A nanobody against a bacterial PfkB family carbohydrate kinase

The surface this nanobody covers on its target, a bacterial PfkB family carbohydrate kinase, is a patch of loops with neighbouring pieces of strand and helix. It presents isoleucine, valine and proline side chains, exposed backbone, and a few polar and charged groups. All structures and outcomes here are computed rather than measured, with each verdict resting on how a predicted interface scores.

Target sequence: MKVLNVGSLNIDHTYQLERIVAPGETITSKQMSVYAGGKGLNQSIAIARAGIEVYHAGKIGIDGQFLIELCNDSGVNSTFIETGVIPTGNAIIQVTSQGQNSIILYPGANRSLDKAWMTKF

Starting nanobody sequence: QVQLQESGGGLVQAGGSLRLSCAASGNTSSIETMGWYRQAPGKEREFVAGIFGFITAYADSVKGRFTISRDNAKNTVYLQMNSLKPEDTAVYYCAADVRGPNDPYWGQGTQVTVSS

The predicted pose of the binder on its target:
Amino acid sequence: MKVLNVGSLNIDHTYQLERIVAPGETITSKQMSVYAGGKGLNQSIAIARAGIEVYHAGKIGIDGQFLIELCNDSGVNSTFIETGVIPTGNAIIQVTSQGQNSIILYPGANRSLDKAWMTKF
Amino acid sequence: QVQLQESGGGLVQAGGSLRLSCAASGNTSSIETMGWYRQAPGKEREFVAGIFGFITAYADSVKGRFTISRDNAKNTVYLQMNSLKPEDTAVYYCAADVRGPNDPYWGQGTQVTVSS
Repeated sequence: MKVLNVGSLNIDHTYQLERIVAPGETITSKQMSVYAGGKGLNQSIAIARAGIEVYHAGKIGIDGQFLIELCNDSGVNSTFIETGVIPTGNAIIQVTSQGQNSIILYPGANRSLDKAWMTKF
Repeated sequence: QVQLQESGGGLVQAGGSLRLSCAASGNTSSIETMGWYRQAPGKEREFVAGIFGFITAYADSVKGRFTISRDNAKNTVYLQMNSLKPEDTAVYYCAADVRGPNDPYWGQGTQVTVSS
């Protein structure tokens, strides 16, 4: 069985904090990490880990080439991931030790995943 | 306000080479990414190659044959096209992305024709 999964790919910048920053405040993070993200990409990886042949269709920027490498390493076929000059979608994620989070999203190349583009598949 | 000017297109026989240039002018300090797209008659515009800092990316159809490079002092990006095939025949467009909500800036394009 082959699956074509269409969806977002993100670069997630995750900051570990004591608390979510308030307006006008400056706080120091304990750690910053960069992860592959995006609801669409996470679904494709889960499908591949279940042993199902999966293709991911989506859009990234030049800054997102490591997401192609992750697909290859995870068994997700990246043939339908298009690269362009618009930056990869990205998130700034604040996470506290108490499990609170806040997320700022820049859709980037994901904003081009429209109905016209999807008719190719 | 960024303007892009392509040059270097032309007619070449299969197996030949061309080098495209794209010079940026105007508010060039805002440019994050530069790249090349192409559009053959009756087809959609497709990504060819791009450069962001030290990172480059290529369409699968051109990997190993095309090389993108950038001269930051001149705000110019180059596309070295080797081992050209008739399938490479297209109008080649330079594109530049800037920080902000706006769509990329586009050049007017330069024709590349590869004869058999």

Numbering runs sequentially along each chain and follows no antibody scheme. In the starting model, target Val85 is surrounded by binder Thr33, Tyr37, Ala95, Asp97 and Pro104, while target Ile62 meets binder Thr33, Phe47, Phe52, Ile55 and Ala57. Binder Tyr37 also hydrogen bonds to the Val85 backbone, and binder Glu44 forms a salt bridge with target Lys120. Each step mutates the baseline, meaning the best nanobody so far, and is compared with it.

Step 1. What does Pro104Gly, in CDR3, do to predicted binding? Result: It is greatly reduced, and the starting design remains the baseline. Binder Pro104 rests against target Val85 and Ile86, whereas the glycine variant cannot be placed on the target with confidence. Glycine removes both a nonpolar ring and a restraint on the backbone, and either loss could unsettle this part of the loop.

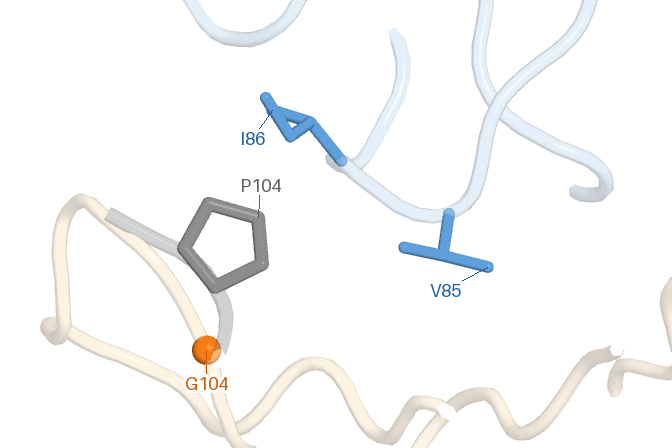
Pro104Gly is shown with the old side chain in gray, the new residue in orange, and target Val85 and Ile86 in blue. Here and below, any dashes link polar atoms that lie close in one sampled model; a bond that most other predictions lack is treated as absent in the text.

Step 2. How does Thr33Ile, in CDR1, compare with the baseline? Result: It scores far below and is dropped. Binder Thr33 touches target Ile62 and Val85, and with isoleucine no reliable complex emerges. Although the neighbours are hydrophobic, the space may be too tight for a larger side chain, or the threonine hydroxyl may be useful so near the target backbone.

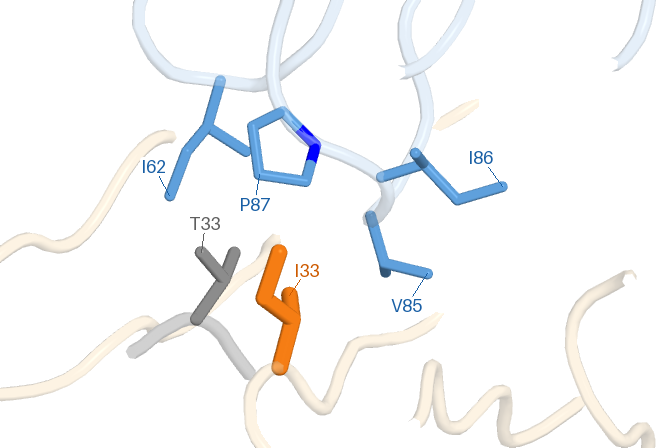
Thr33Ile is shown with target Ile62, Val85, Ile86 and Pro87.

Step 3. What happens with an aromatic ring in CDR3, as in Pro104Tyr? Result: The variant is predicted to bind far worse, so proline stays. Where proline lay against target Val85 and Ile86, tyrosine yields no dependable arrangement. Since both a smaller and a larger residue fare badly, the compact shape or rigidity of proline is probably what suits this spot.

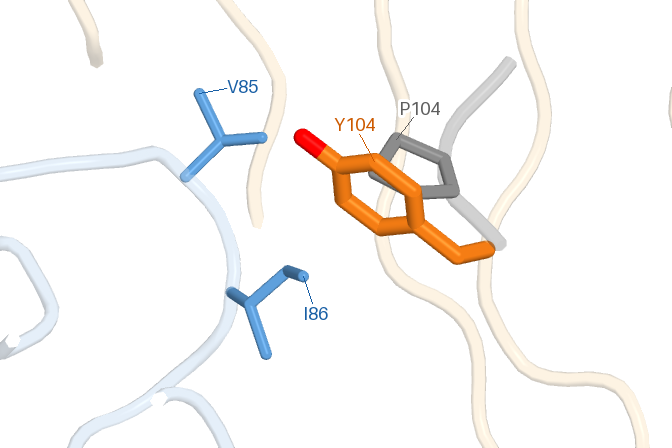
Pro104Tyr appears beside target Val85 and Ile86.

Step 4. What is the effect of Gly35Ser/Asp97Gly, in CDR1 and CDR3? Result: The pair is predicted to be severely damaging and is not kept. In the baseline, binder Gly35 grazes target Val85 and Asp97 lies against it, but the variant's placement is uncertain. Serine could crowd the valine, and glycine could leave a gap or loosen CDR3. The two effects cannot be separated here.

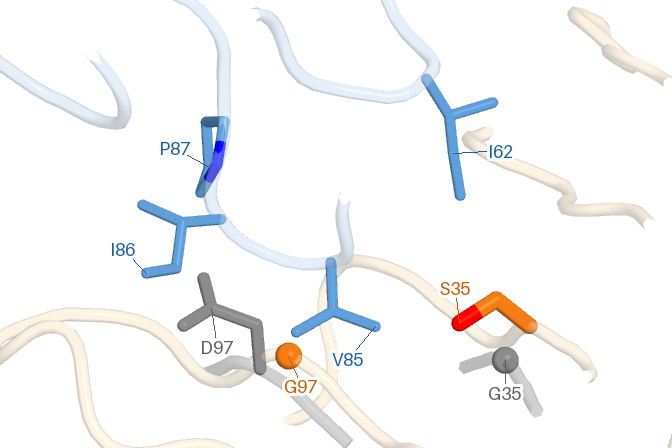
Gly35Ser/Asp97Gly is drawn with target Ile62, Val85, Ile86 and Pro87.

Step 5. How does the complex respond to Gly50Ser/Ala95Met, in CDR2 and CDR3? Result: These mutations are predicted to destabilize it strongly, and the baseline stands. Binder Gly50 just reaches target Ile62, and Ala95 contacts target Val85. With both enlarged, the model finds no convincing fit. Crowding around those two target side chains is a reasonable inference, though either mutation could be responsible.

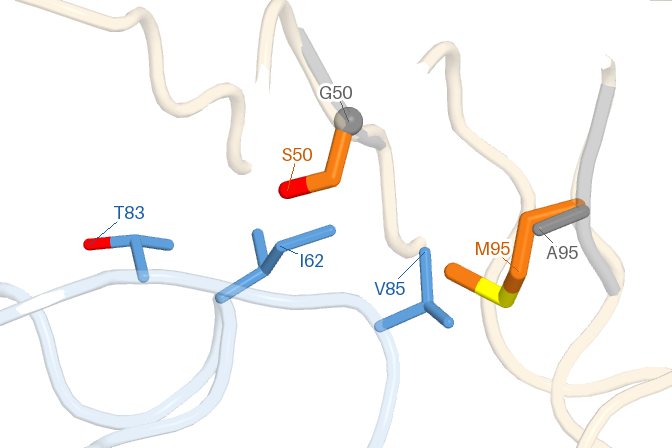
The Gly50Ser/Ala95Met variant is laid onto the earlier design's pose, with target Ile62, Thr83 and Val85.

Step 6. Where does the CDR3 mutation Gly100Met rank? Result: It scores far below the baseline and is discarded. The backbone of binder Gly100 hydrogen bonds to target Tyr106, while the methionine variant has no trustworthy contacts to compare. The loop may need a conformation that glycine adopts easily, or it may lack room for a long side chain.

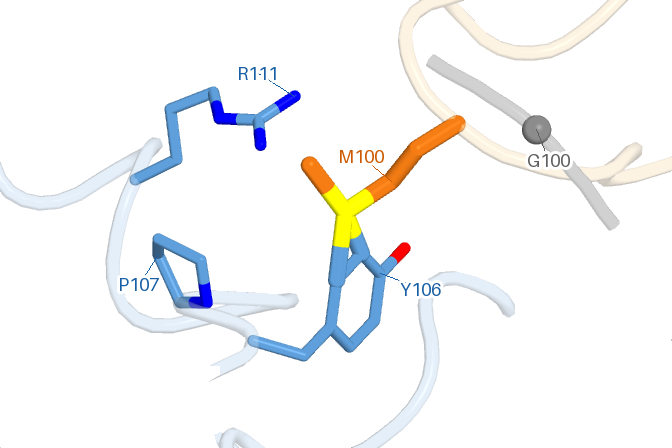
Gly100Met is shown near target Tyr106, Pro107 and Arg111.

Step 7. What follows from Asp97His, also in CDR3? Result: Predicted binding is greatly improved, and this variant becomes the baseline. Aspartate touched only target Val85, whereas histidine extends to Ile86 and Pro87 as well. Nearby, binder Thr33 gives up its contact with target Ile62 and gains a hydrogen bond to the Val85 backbone. A carboxylate is costly to bury against nonpolar groups, so removing the charge may explain the gain. This step alone cannot show whether the wider contact adds anything.

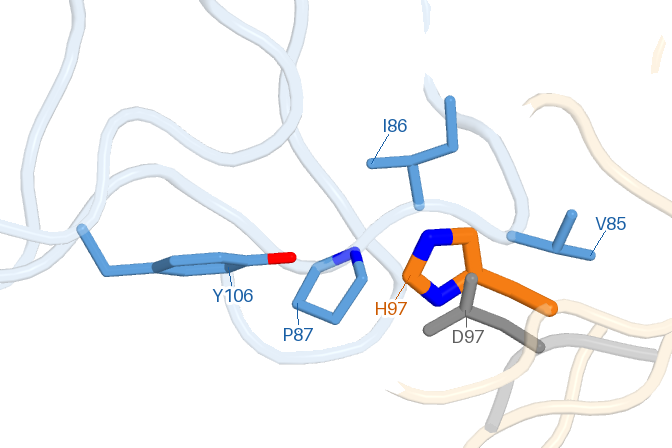
Asp97His is shown with target Val85, Ile86, Pro87 and Tyr106.

Step 8. How does Gly35Pro/Ile51Trp, in CDR1 and CDR2, fare? Result: The design is predicted to bind much worse, and neither mutation is retained. Binder Gly35 and Ile51 make only glancing contact with target Val85 and Ile62, respectively, and the variant has no well-defined position on the target. Proline restricts the backbone and tryptophan adds considerable bulk, so either might distort the nanobody's binding face.

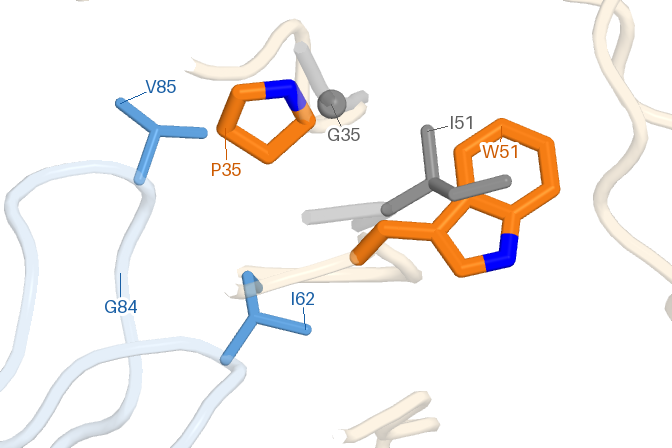
The Gly35Pro/Ile51Trp variant is superimposed on the earlier design's pose, with target Ile62, Gly84 and Val85.

Step 9. What does Gly50Tyr do in CDR2? Result: It is predicted to be highly damaging, and glycine stays. Binder Gly50 only brushes target Ile62, which might suggest a cavity to fill, yet tyrosine leaves the complex unresolved. More likely, the absence of a side chain lets Ile62 approach the nanobody surface.

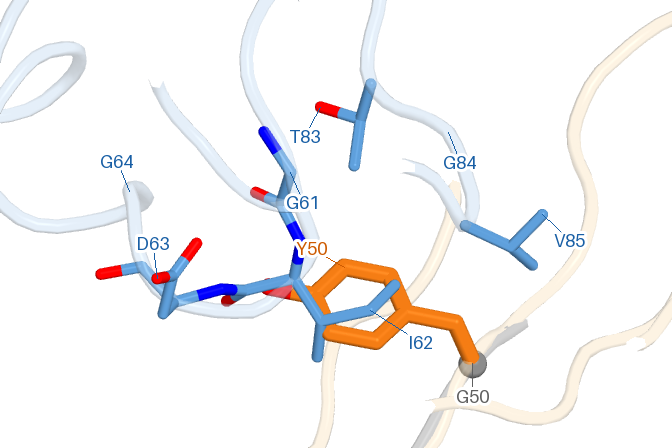
The Gly50Tyr variant is laid onto the earlier design's pose, with target residues including Ile62, Asp63, Thr83 and Val85.

Step 10. Does the CDR3 mutation Asn102Asp alter predicted binding? Result: Predicted binding is essentially unchanged, and the baseline keeps asparagine. Neither residue holds a steady contact with the target, so the new charge probably remains in solvent. The hydrogen bond from binder Gly100 to target Tyr106 disappears without evident cost, suggesting that step 6 reflects something other than the loss of that bond.

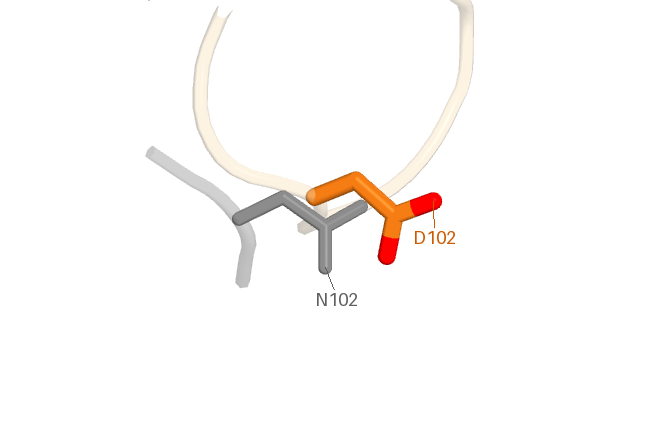
Asn102Asp is shown alone, with no target residue close enough to be drawn.

Step 11. What comes of Ile55Val/Pro101Lys, in CDR2 and CDR3? Result: The pair is predicted to be tolerated, scoring about level with the baseline, and is not adopted. Valine preserves the contact that binder Ile55 made with target Ile62. Binder Pro101 skimmed target Arg111, while lysine there finds no lasting partner. Elsewhere, binder Asn102 comes against Arg111, and the Gly100 bond to target Tyr106 is again lost. These positions seem adaptable, although opposing effects could be cancelling.

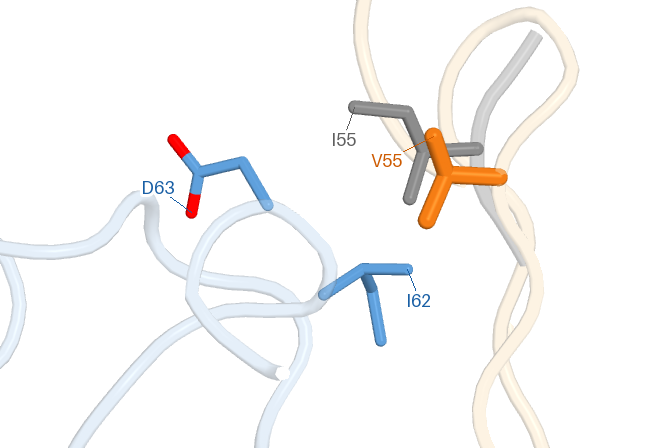
Ile55Val is drawn beside target Ile62 and Asp63.

Step 12. How does Gly50Phe, in CDR2, score? Result: It falls far below the baseline and is set aside. The faint contact between binder Gly50 and target Ile62 gives way to a complex that cannot be modelled reliably. Phenylalanine lacks the hydroxyl of tyrosine yet shares its outcome, which points to the bulk of the ring as the likely problem.

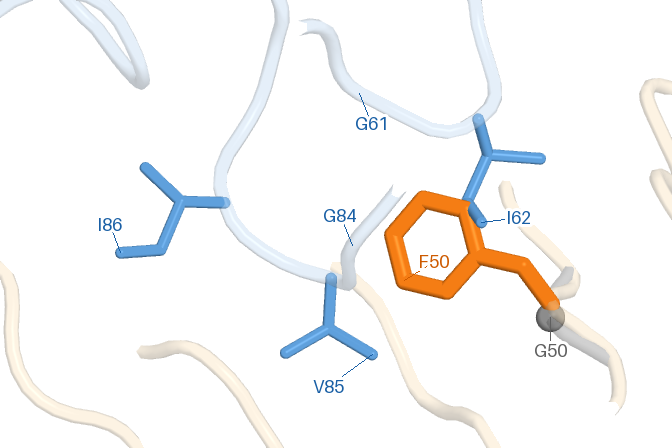
The Gly50Phe variant is overlaid on the earlier design's pose, with target Gly61, Ile62, Gly84, Val85 and Ile86.

Step 13. What happens when Ile55Lys puts a positive charge in CDR2? Result: The variant is predicted to bind better and becomes the baseline. Isoleucine sat against target Ile62, whereas lysine makes only light contact with Ile62 and Asp63. Attraction to the acidic Asp63 is a plausible reason, although no salt bridge is seen. Close hydrophobic contact appears to be dispensable at this position.

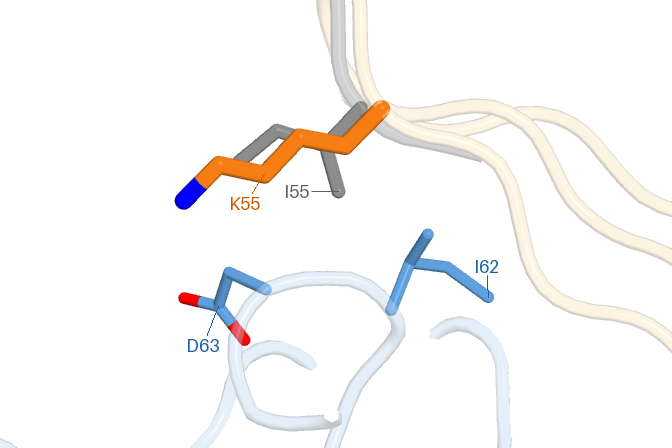
Ile55Lys is drawn beside target Ile62 and Asp63.

Step 14. What is the effect of Ala57Val, further along CDR2? Result: Predicted binding is reduced, so alanine is retained. Both side chains contact target Ile62 and Gln65. With valine, binder Thr33 loses its hydrogen bond to the backbone of target Val85, while binder Asn102 gains one to target Tyr106. The branched side chain may nudge the nanobody out of position, at a cost that the new bond does not repay.

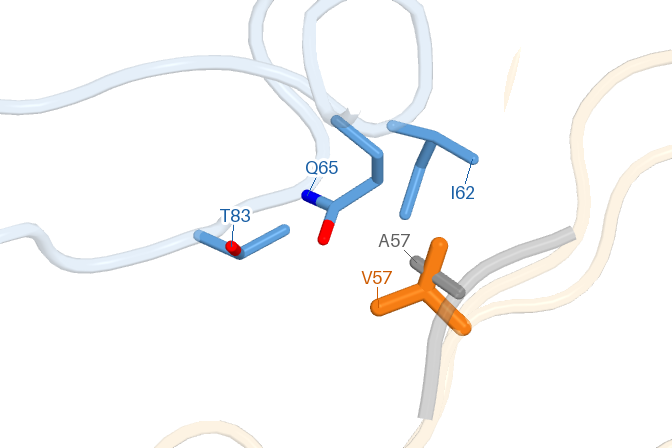
Ala57Val appears with target Ile62, Gln65 and Thr83.

Step 15. How does His97Ser, in CDR3, compare with the baseline? Result: It scores about the same, and histidine stays. Serine still touches target Val85 but no longer reaches Ile86 or Pro87. Those extra contacts therefore seem to matter little, and the gain in step 7 probably owes more to replacing a negative side chain with a neutral one.

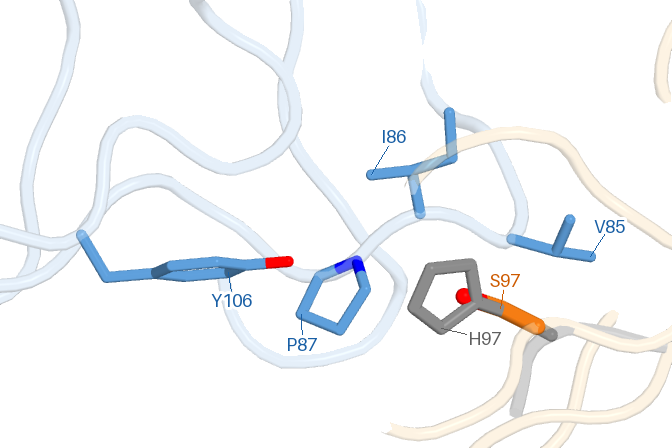
His97Ser is shown with target Val85, Ile86, Pro87 and Tyr106.

Step 16. What does Lys55Arg/His97Trp, in CDR2 and CDR3, do to the complex? Result: The pair is predicted to destabilize it greatly and is not carried forward. The nanobody is modelled in a different pose. Binder residue 55 leaves target Ile62 and Asp63 for target Ile47 and Ile52, and residue 97 leaves target Val85, Ile86 and Pro87 for Arg49. Tryptophan may be too large for the original site, but a contribution from arginine cannot be excluded.

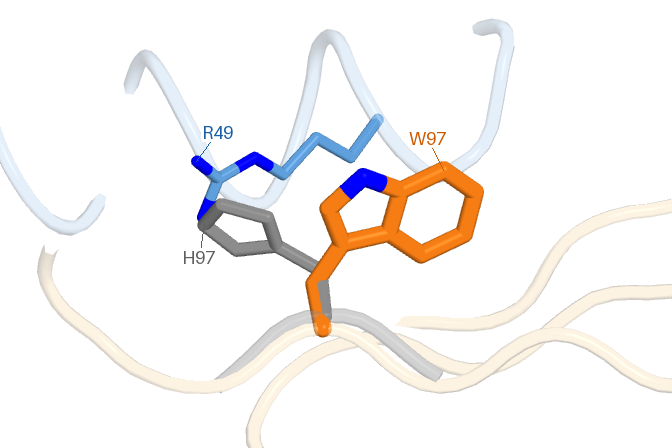
His97Trp is shown near target Arg49, with the old binder laid onto the new pose.

Step 17. How does Thr33Ser/Met34Val, within CDR1, fare? Result: The pair is predicted to be advantageous and joins the baseline. Serine keeps threonine's hydrogen bond to the backbone of target Val85 but no longer presses against that residue. Binder Met34 lightly touched Val85, and valine now grazes both it and target Ile62. Binder Ala95 also loses its Val85 contact. Smaller side chains might let the hydrogen bond settle more comfortably, but the contacts do not clearly explain the gain, and neither mutation can be credited alone.

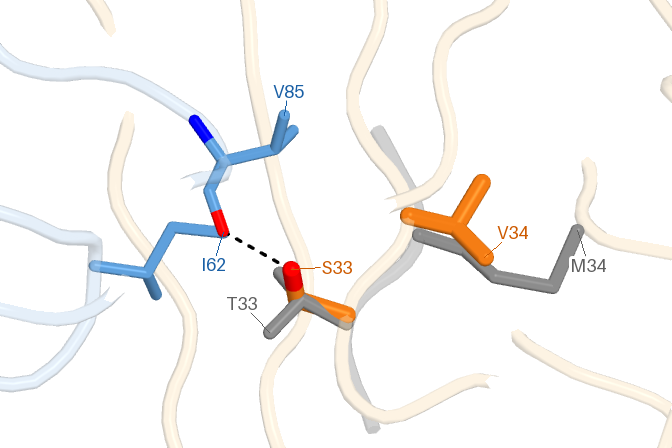
Thr33Ser/Met34Val is drawn with target Ile62 and Val85.

Step 18. What does Thr56Ile, in CDR2, do to predicted binding? Result: It is about unchanged, and the baseline keeps threonine. Both residues make only marginal contact with target Ile62. The added hydrophobic surface probably does not face the target closely enough to be buried.

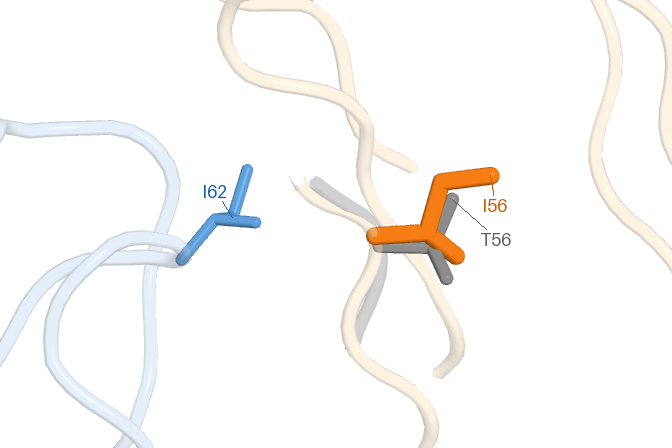
Thr56Ile is shown next to target Ile62.

The best design overall is the one from step 17. It carries Thr33Ser/Met34Val/Ile55Lys/Asp97His, scores far above the starting nanobody, and has a confidently predicted interface.

Final nanobody sequence: QVQLQESGGGLVQAGGSLRLSCAASGNTSSIESVGWYRQAPGKEREFVAGIFGFKTAYADSVKGRFTISRDNAKNTVYLQMNSLKPEDTAVYYCAAHVRGPNDPYWGQGTQVTVSS

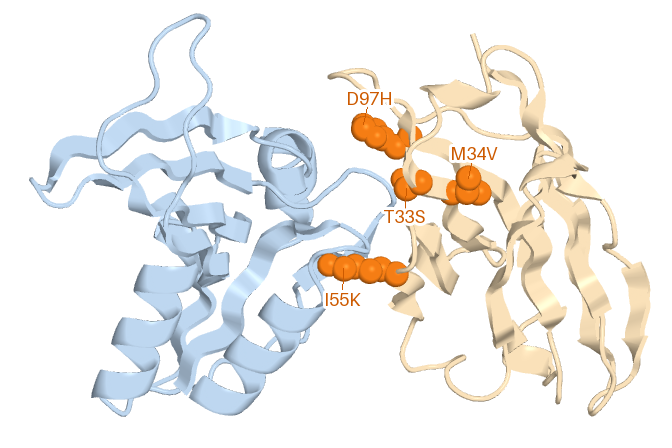
The whole final complex is shown with the target in pale blue, the binder in pale orange, and the side chains that differ from the start as orange spheres.

The predictions favor a binder that fits closely around target Ile62 and the stretch from Val85 to Pro87. In the final model, binder Phe47, Phe52 and Ala57 surround Ile62, while His97 and Pro104 cover Val85 and Ile86. Binder Ser33 and Tyr37 hydrogen bond to the Val85 backbone, and Glu44 pairs with target Lys120. Tyr37, Glu44, Phe47 and Phe52 are never mutated, so their importance is inferred from the structure alone.

On the binder, the favored choices are a small hydroxyl-bearing residue at 33, with serine tested only alongside Val34, and histidine or serine in place of aspartate at 97. Lysine is preferred at 55, where it lies against target Asp63 in the final model. Glycine at 50 and 100, alanine at 57 and proline at 104 outscore every replacement tried. Gly35 is prudent to keep, though it is changed only in pairs, while positions 56, 101 and 102 appear more permissive. Above all, the predictions argue against a negative charge at 97, replacing Gly100 or Pro104, and adding bulk at 33, 50 or 57, where the target's own hydrophobic side chains seem to need the room.